# Editing a two-helix minibinder against an Erwinia fimbrial protein

Target, a fimbrial protein from unclassified Erwinia (possibly one domain of it): MLLTEVIMKSTINTLAMQVMLLMGSVGVAHATGVDTATAKEKTATLSFAAPMVINNDLTAVDGLEAGDLSDGDPVATGSITAANAALFAIKWTATVVSVETGGLQAMAKGKSDPKHELELVLDTLNATGDSTHDSLGGGWYQVSGPASKQAAYAVKLMGDQTVEADDYTIGVTAAVYVP

Starting binder, a 63-residue minibinder: SAIQARIDYLKRQTPLIEARMRADGVSEEDTKAVGRKLRLRVFHLSVAERILKARRAARGEPD

This is the structural model for those sequences.
């Protein structure tokens, strides 16, 4: 009894010691889990801007009359307004007018007679140095001037023309330009 | 100005060129396409003249 109890207690204690050493050795050499001491934080800011709301007013010149008209005569004026300063671009609304190659010229047909034609140019009113003729692609042209809450453009006759009495519908699309 | 003289020249020449093209039997489509290119050149020159006049005015210079 006493020797057997001493041997059995010693054997059990030796096995428990061996298990603790093996478990401790494994945990020390090959620890699993997240090593939080190596954690590195990184942040990024995601900016979701509200869409810019603009207004584009296209107004016919008052008192237009049929007959022999001159190259460069204005036939409509455009005004773009926005809540915040921006750069703007314009293009012909191609569902309304026949847009010519390059996108600066267009032709409008008479409502009463489609044989009545009106040849037109977009004028981006560049007075300060850069060409109004540099395409932004897709028929878009930048409206001249610095970023502003408002910009102006014009629609003018392209060349001397004999204009027939009719109604001619035109359309100009405006958008914010991000360089 | 030199730019205005070029504008005036092209405005005079464009209908003469178109008339010659028609007399030579060139199609109305091709004649109109040439006329549009020449008128577009006049437009570019008129913008250049407007820009130069605005720059002179901003410096207080005469036309």
């Amino acid at each position: 009894m006493l020797l057997t109890e001493v041997i059995m207690k010693s054997t059990i204690n030796t096995l428990a010691m061996q298990v603790m050493l093996l478990m401790g050795s494994v945990g020390v050499a090959h620890a699993t889990g997240v090593d939080t001491a190596t954690a590195k934080e990184k942040t990024a800011t995601l900016s979701f801007a509200a869409p810019m709301v603009i207004n584009n007013d296209l107004t016919a010149v008052d008192g237009l009359e049929a007959g022999d008209l001159s190259d460069g005569d204005p036939v409509a004026t455009g005004s773009i307004t926005a809540a915040n300063a921006a750069l703007f671009a314009i293009k012909w609304t191609a569902t309304v007018v026949s847009v010519e190659t390059g996108g600066l010229q267009a032709m409008a047909k008479g409502k009463s007679d489609p044989k009545h034609e009106l040849e037109l140019v977009l004028d981006t009113l560049n007075a300060t140095g850069d060409s109004t003729h540099d395409s932004l692609g897709g028929g878009w042209y930048q409206v001249s001037g610095p970023a502003s809450k408002q910009a102006a453009y014009a629609v003018k006759l392209m060349g001397d023309q004999t204009v027939e009495a009719d109604d001619y519908t035109i359309g100009v699309t405006a958008a914010v330009y991000v360089p | 100005s030199a730019i205005q003289a070029r504008i005036d020249y092209l405005k005079r020449q464009t209908p003469l060129i178109e008339a010659r093209m028609r007399a030579d039997g060139v199609s109305e489509e091709d004649t109109k396409a040439v006329g549009r290119k020449l008128r577009l050149r006049v437009f570019h020159l008129s913008v250049a003249e407007r820009i130069l006049k605005a720059r002179r005015a901003a410096r207080g210079e005469p036309d």

Fimbrial proteins are the building blocks of the hairlike surface fibers many bacteria use to attach to things. The structures and outcomes below are all computer predictions, and none has been checked by experiment.

The site on the target combines strand residues (Gln105, Glu117, Glu119, Val121, Leu122, Asp123, Lys156, Met158) with loop residues, chiefly Asp71, Glu100, Leu104, the stretch from Leu125 to Gly129, Ser131 to His133, Gly159 and Asp160. It has a greasy center and a good deal of negative charge around it.

The binder's helix 2 does most of the work. In the starting model, Phe43 sat against the target's Leu104, Val121, Asp123 and His133. Binder Lys32, Arg36 and Arg50 formed salt bridges with target Glu117, Glu100 and Asp123. Ile51 and Ala54 lay near the target's Ala127. From helix 1, Lys11 paired with Asp71.

Each design below is compared with the parent sequence, meaning the best design up to that point.

## 1. Arg6Glu + Lys37Pro

Swapping in Arg6Glu + Lys37Pro was predicted to leave the binder a much stronger binder of the target, so both edits were carried forward. Position 6 is on helix 1 and position 37 on helix 2, and neither touched the target before or after. Elsewhere, Arg36 added a salt bridge with Glu119, Leu40 reached Leu104, and the Arg50 side chain hydrogen-bonded to the backbone of Asn126, while Arg39 lost Gly159. The contacts don't show how the edits produced this, and the two were never separated.

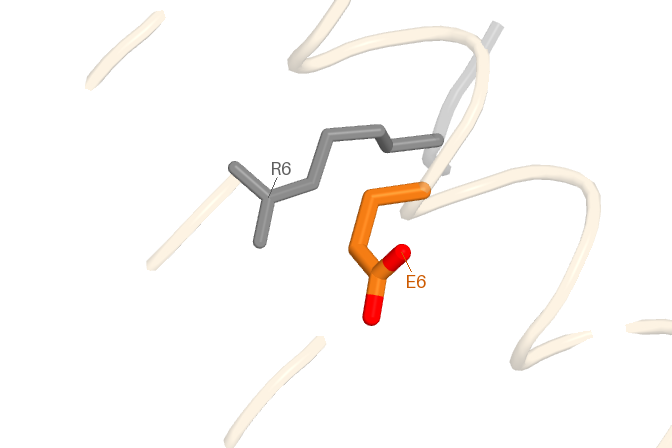
Close-up of Arg6Glu, with the old side chain in gray and the new one in orange; target residues are blue in these close-ups, but none is near enough to be drawn here. Dashes in these pictures mark polar contacts in a single prediction; only those that persist from model to model count as bonds in the text.

## 2. Phe43Glu

After Phe43Glu, the binder was predicted to show a large loss in affinity relative to the parent sequence, and the edit was dropped. Phe43, in the middle of helix 2, had rested on the target's Leu104, Val121, Asp123 and His133. The model could not place the glutamate variant with confidence, so its contacts can't be read. A likely reason is that a negative charge suits neither the greasy residues nor nearby Asp123.

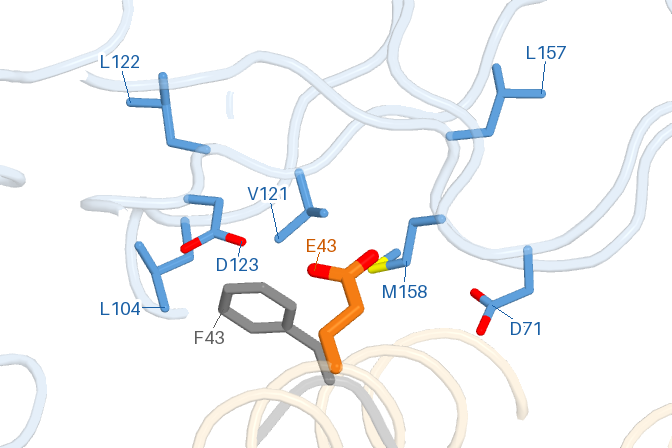
Close-up of Phe43Glu, laid onto the earlier design's pose, with target residues including Leu104, Val121, Asp123 and Met158.

## 3. Arg50Trp + Ile51His

The Arg50Trp + Ile51His variant was predicted to associate with the target far less readily than the parent sequence, which stayed as it was. On helix 2, Arg50 had a salt bridge with Asp123, contact with Leu125 and a side-chain hydrogen bond to the backbone of Asn126, despite the like charge of Lys156 close by. Ile51 had rested on Gly129. No reliable placement came out for the pair. Losing the positive charge at 50 probably hurt, but this design can't divide the blame.

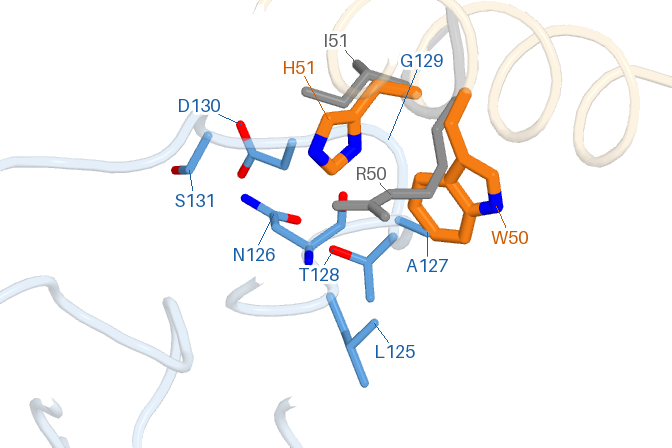
Close-up of Arg50Trp and Ile51His, laid onto the earlier design's pose, with target residues including Leu125, Asn126, Ala127 and Gly129.

## 4. Ala54Trp

Swapping in Ala54Trp was predicted to leave the binder a much weaker binder of the target, and the parent sequence was kept. Ala54, further along helix 2, had made only light contact with the target's Ala127. The tryptophan version gave no trustworthy placement. The simplest inference is size: the side chain was probably too bulky for a spot where the helix runs close to the target.

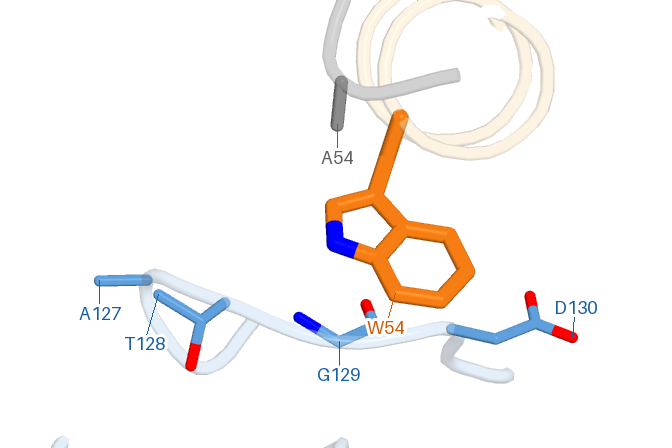
Close-up of Ala54Trp, with target residues Ala127, Thr128, Gly129 and Asp130.

## 5. Arg50Tyr

After Arg50Tyr, the binder was predicted to show a large loss in affinity relative to the parent sequence, so arginine stayed. This edit tested position 50 alone. Arg50 had been paired with Asp123, resting on Leu125 and bonded to the backbone of Asn126, and the model found no dependable pose for the replacement. Tyrosine is polar and aromatic but uncharged, so it could not have kept the salt bridge, which probably mattered.

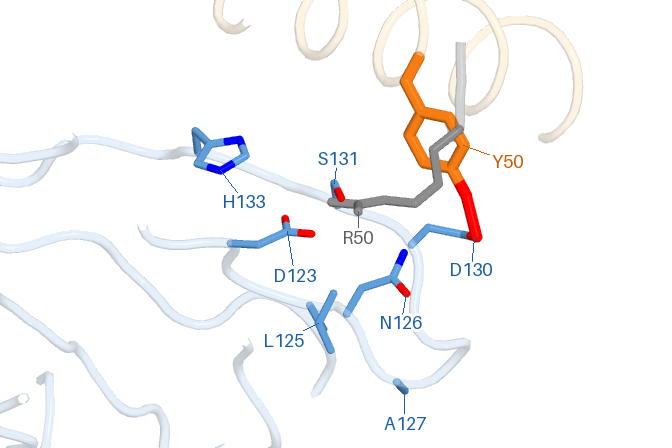
Close-up of Arg50Tyr, with target residues including Asp123, Leu125, Asn126 and Ala127.

## 6. Lys11Glu

The Lys11Glu variant was predicted to associate with the target far less readily than the parent sequence, and it was set aside. Lys11, on helix 1, had lain against the target's Asp71 and formed a salt bridge with it. With glutamate the modelled complex was no longer well defined. The edit put a negative charge where the target already has one, so repulsion is the likely reason.

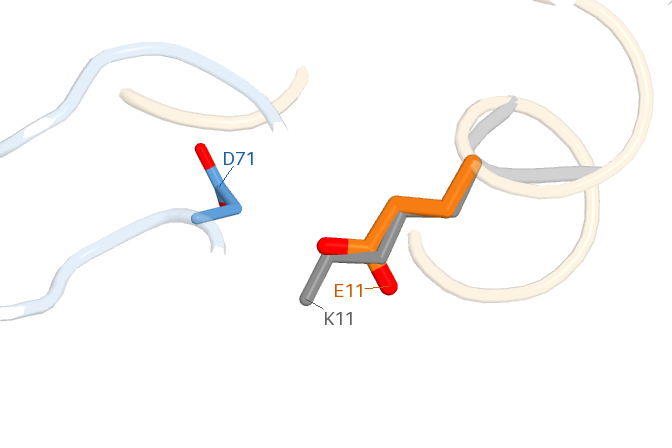
Close-up of Lys11Glu, laid onto the earlier design's pose, with target residue Asp71.

## 7. Arg39Trp

Swapping in Arg39Trp was predicted to leave the binder a stronger binder of the target, and the edit was carried forward. Arg39, on helix 2, had touched only Met158. Trp39 lay against Asp71, Gly159 and Asp160 instead. Nearby, Lys32 gained contact and a salt bridge with Glu119, while Lys11 lost its salt bridge with Asp71. The broad aromatic side chain probably covered more of the target than arginine had.

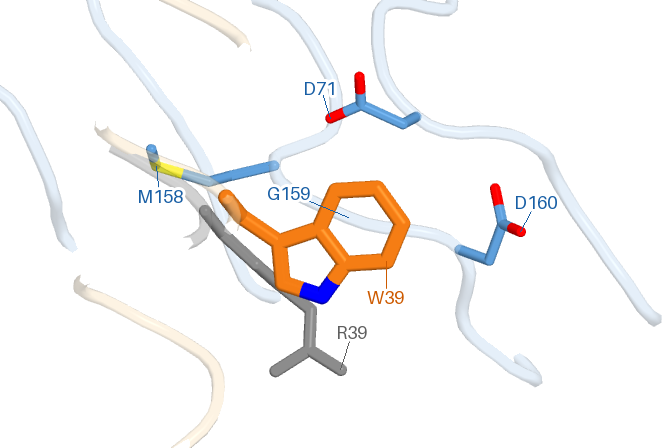
Close-up of Arg39Trp, with target residues Asp71, Met158, Gly159 and Asp160.

## 8. Phe43Leu + Arg50Met

After Phe43Leu + Arg50Met, the binder was predicted to show a large loss in affinity relative to the parent sequence, and neither edit was kept. Phe43 had been seated on Leu104, Val121, Asp123 and His133, and Arg50 had been paired with Asp123. The new side chains could not be placed with any certainty. Both are greasy, but leucine lacks the ring and methionine lacks the charge. Losing the charge fits the result at Arg50Tyr; what leucine did by itself is unknown.

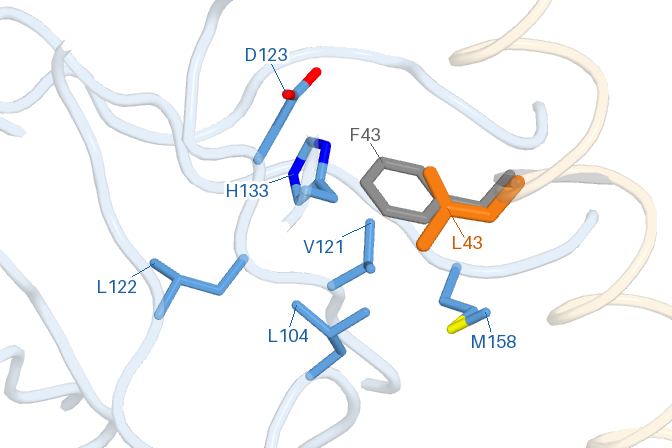
Close-up of Phe43Leu, laid onto the earlier design's pose, with target residues including Leu104, Val121, Asp123 and His133.

## 9. Pro15His

The Pro15His variant was predicted to associate with the target less readily than the parent sequence, so proline stayed. Residue 15, on helix 1, grazed the target's Asp160 both before and after. The changes were elsewhere: Lys11 regained its salt bridge with Asp71 and Arg36 touched Gln105 and Met158, but Lys32 lost its salt bridge with Glu119, the Arg36 backbone lost its hydrogen bond to Gln105, and Leu40 lost Gln105. That mixed picture doesn't clearly explain the drop.

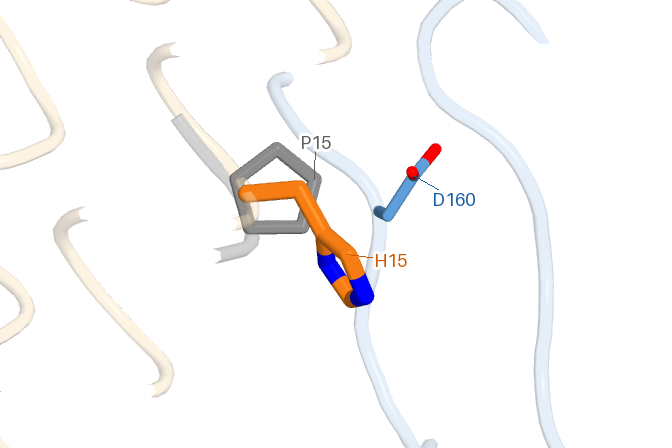
Close-up of Pro15His, with target residue Asp160.

## 10. Phe43Tyr

Swapping in Phe43Tyr was predicted to leave the binder a weaker binder of the target, and the parent sequence stood. The new side chain still lay against Leu104 and Val121 and gained a hydrogen bond to the backbone of Leu122, but it lost the contacts with Asp123 and His133. Tyrosine is phenylalanine plus a hydroxyl, and that extra polar group probably cost more in this greasy spot than its hydrogen bond returned.

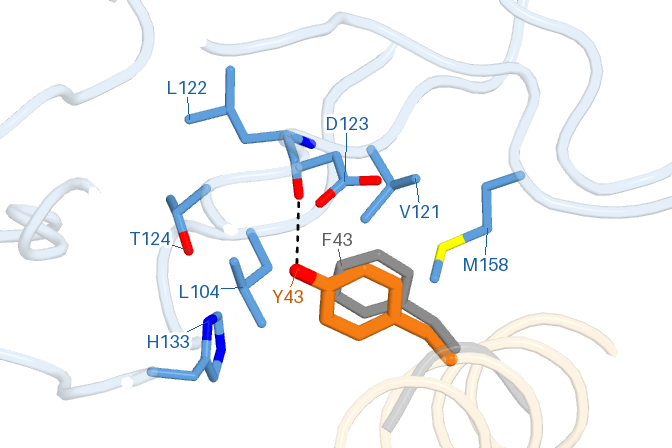
Close-up of Phe43Tyr, with target residues including Leu104, Val121, Leu122 and Asp123.

## 11. Arg36His

After Arg36His, the binder was predicted to show a large loss in affinity relative to the parent sequence, and the edit was dropped. Arg36, on helix 2, had held salt bridges with both Glu100 and Glu119, and its backbone had hydrogen-bonded to Gln105. The histidine variant had no well-defined pose. Histidine is shorter and mostly uncharged at neutral pH, so it was probably a poor partner for two glutamates.

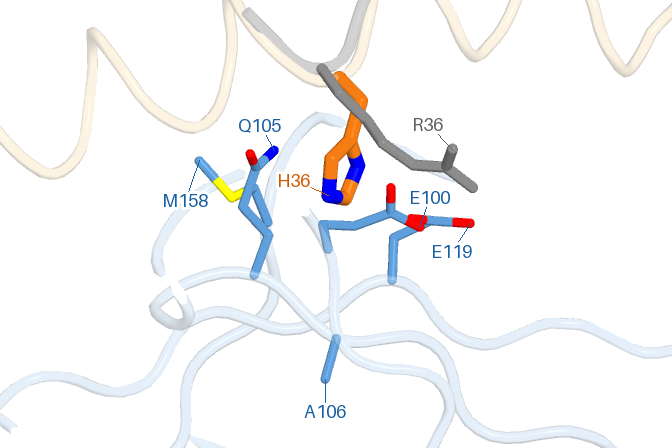
Close-up of Arg36His, laid onto the earlier design's pose, with target residues including Glu100, Gln105, Glu119 and Met158.

## 12. Leu52Glu

The Leu52Glu variant was predicted to associate with the target more readily than the parent sequence, and the edit was carried forward. Position 52 is on helix 2, but neither leucine nor glutamate made a lasting contact with the target. The visible change was next door, where Ile51 picked up Ala127 and Thr128. Why the swap would cause that isn't clear from the contacts.

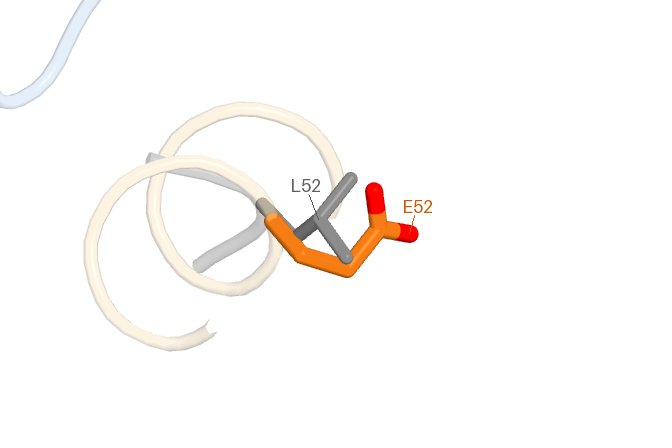
Close-up of Leu52Glu, with no target residue near enough to be drawn.

## 13. Phe43Lys

Swapping in Phe43Lys was predicted to leave the binder a much weaker binder of the target, and phenylalanine was kept. It had been in contact with Leu104, Val121, Asp123 and His133, and the lysine version could not be positioned reliably. Asp123 might seem to invite a positive charge, but lysine has no ring to offer the greasy residues, which probably counted for more.

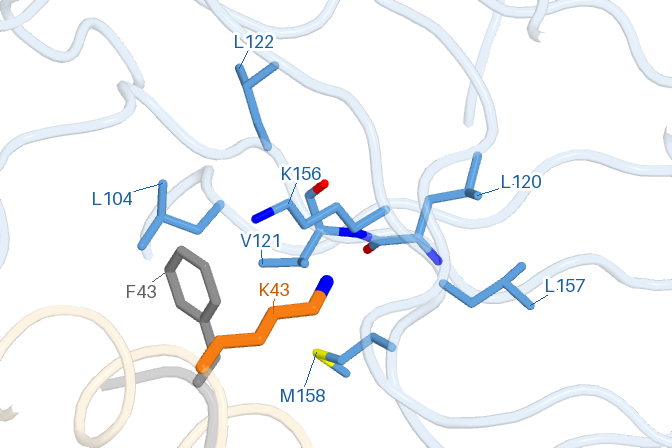
Close-up of Phe43Lys, laid onto the earlier design's pose, with target residues including Leu104, Val121, Lys156 and Met158.

## 14. Arg50Leu

After Arg50Leu, the binder was predicted to show a large loss in affinity relative to the parent sequence, which was left unchanged. By this point Arg50 touched Ala127 as well as Leu125, alongside its salt bridge with Asp123 and its bond to the backbone of Asn126. Leucine could have offered greasy contact but no charge, and its pose was not dependable. As with Arg50Tyr, the missing charge is the likely reason.

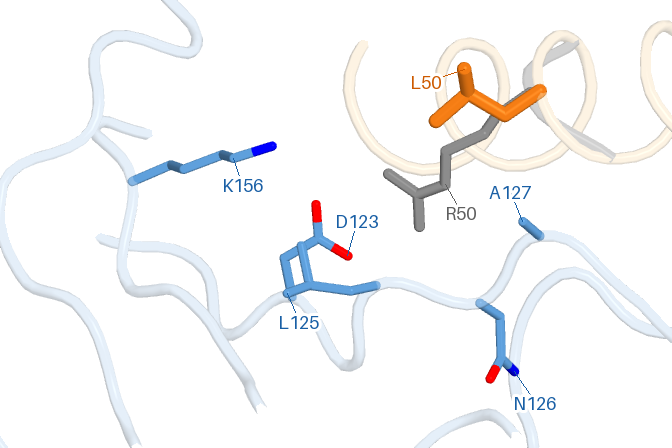
Close-up of Arg50Leu, laid onto the earlier design's pose, with target residues including Asp123, Leu125, Asn126 and Ala127.

## 15. Phe43Arg

The Phe43Arg variant was predicted to associate with the target far less readily than the parent sequence, and it was not kept. The same four phenylalanine contacts were at stake, and again the model gave no firm placement. Arginine is long and charged, so it was probably no better suited than lysine to the greasy patch at Leu104 and Val121.

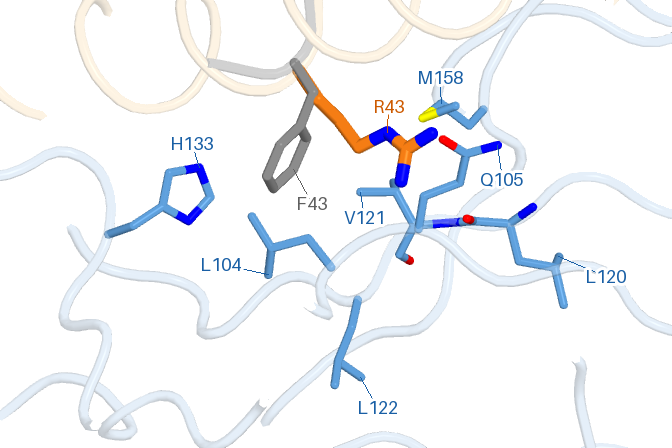
Close-up of Phe43Arg, laid onto the earlier design's pose, with target residues including Leu104, Val121, His133 and Met158.

## 16. Ala48Ile

Swapping in Ala48Ile was predicted to leave the binder an about equally good binder of the target, so it was not carried forward. Residue 48, on helix 2, had no lasting contact with the target in either form. The one recorded change was that the Arg55 side chain lost its hydrogen bond to the backbone of Gly129. With nothing gained at 48 itself, a near tie is unsurprising.

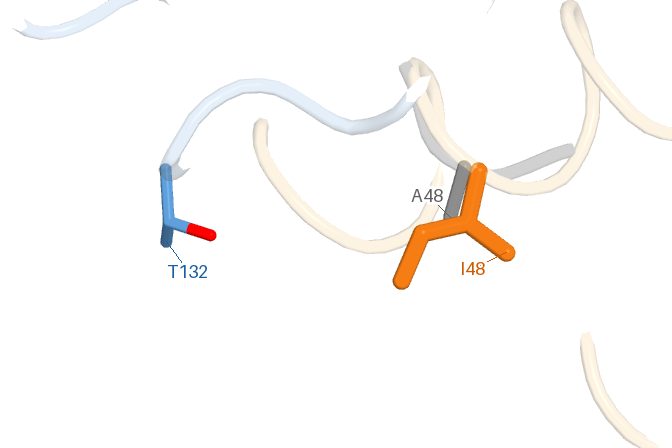
Close-up of Ala48Ile, with target residue Thr132.

## 17. Arg36Ser + Trp39Asn

After Arg36Ser + Trp39Asn, the binder was predicted to show a large loss in affinity relative to the parent sequence, and both edits were dropped. Arg36 had bridged Glu100 and Glu119, while Trp39 had covered Asp71, Met158, Gly159 and Asp160. No confident model of the variant emerged. Serine can't replace arginine's charge, which fits the Arg36His result, but the share due to losing Trp39 can't be separated out.

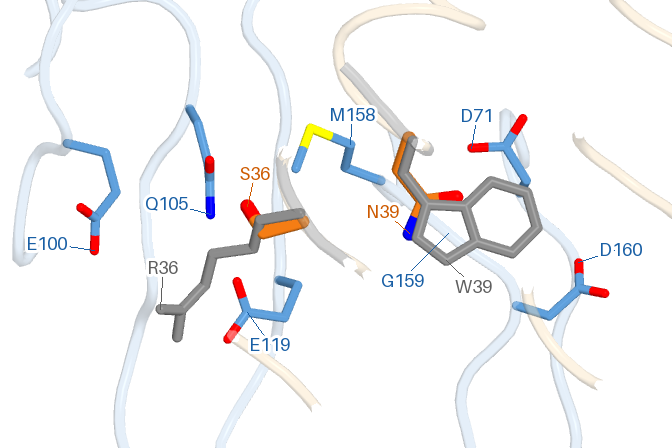
Close-up of Trp39Asn and Arg36Ser, laid onto the earlier design's pose, with target residues including Asp71, Glu100, Glu119 and Asp160.

## 18. Arg36Met + Arg50Phe

The Arg36Met + Arg50Phe variant was predicted to associate with the target far less readily than the parent sequence, which was retained. The edits removed two positive charges, one facing Glu100 and Glu119 and the other facing Asp123. The replacements, both greasy, could not be confidently placed. Lost charge pairing is the likely reason, since single edits at each position had also been predicted to do badly.

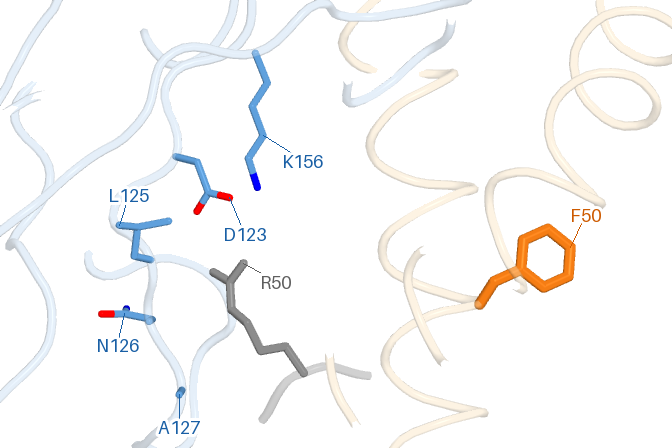
Close-up of Arg50Phe, laid onto the earlier design's pose, with target residues including Asp123, Leu125, Asn126 and Ala127.

## The best design

The best design overall was the parent sequence left standing after all these comparisons. It carries Arg6Glu, Lys37Pro, Arg39Trp and Leu52Glu, and is predicted to bind far more strongly than the starting binder.

Final binder: SAIQAEIDYLKRQTPLIEARMRADGVSEEDTKAVGRPLWLRVFHLSVAERIEKARRAARGEPD

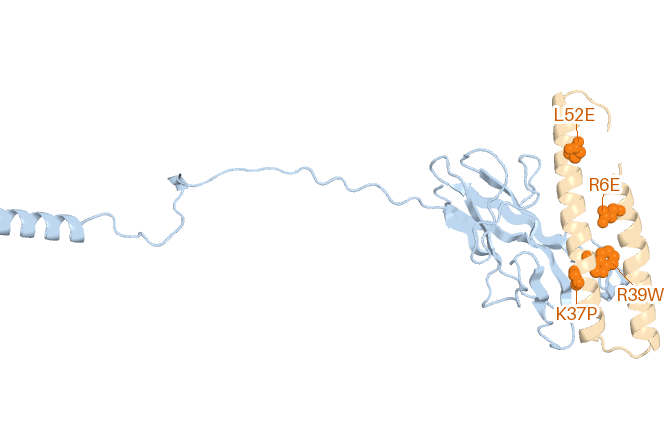
The whole final complex, with the target in pale blue, the binder in pale orange, and the side chains that differ from the start shown as orange spheres.

## What this target wants from a binder

The predictions favor a helix with a greasy aromatic center flanked by positive charges. Position 43 should be phenylalanine, facing Leu104, Val121, Asp123 and His133. Tyrosine was the mildest loss there, and glutamate, lysine and arginine all did much worse. Leucine was tried only alongside another edit, so it remains an open question.

Positions 36 and 50 call for arginine, to meet Glu100 and Glu119 in the first case and Asp123 in the second. No uncharged or weakly charged replacement held up at either, whether polar, greasy or aromatic. At 39, tryptophan is favored over arginine, beside Asp71, Met158, Gly159 and Asp160.

Avoid a negative charge at 11, next to Asp71. The lysine salt bridge there may not be essential, though, because it was absent when Arg39Trp came out ahead. Keep 54 small, since tryptophan fared badly, and keep proline at 15 rather than histidine. Position 48 tolerated isoleucine without benefit.

Finally, edits away from the interface can matter. Glutamate at 52 was favored without touching the target, and so was the pair at 6 and 37, though which of those two helped remains unknown.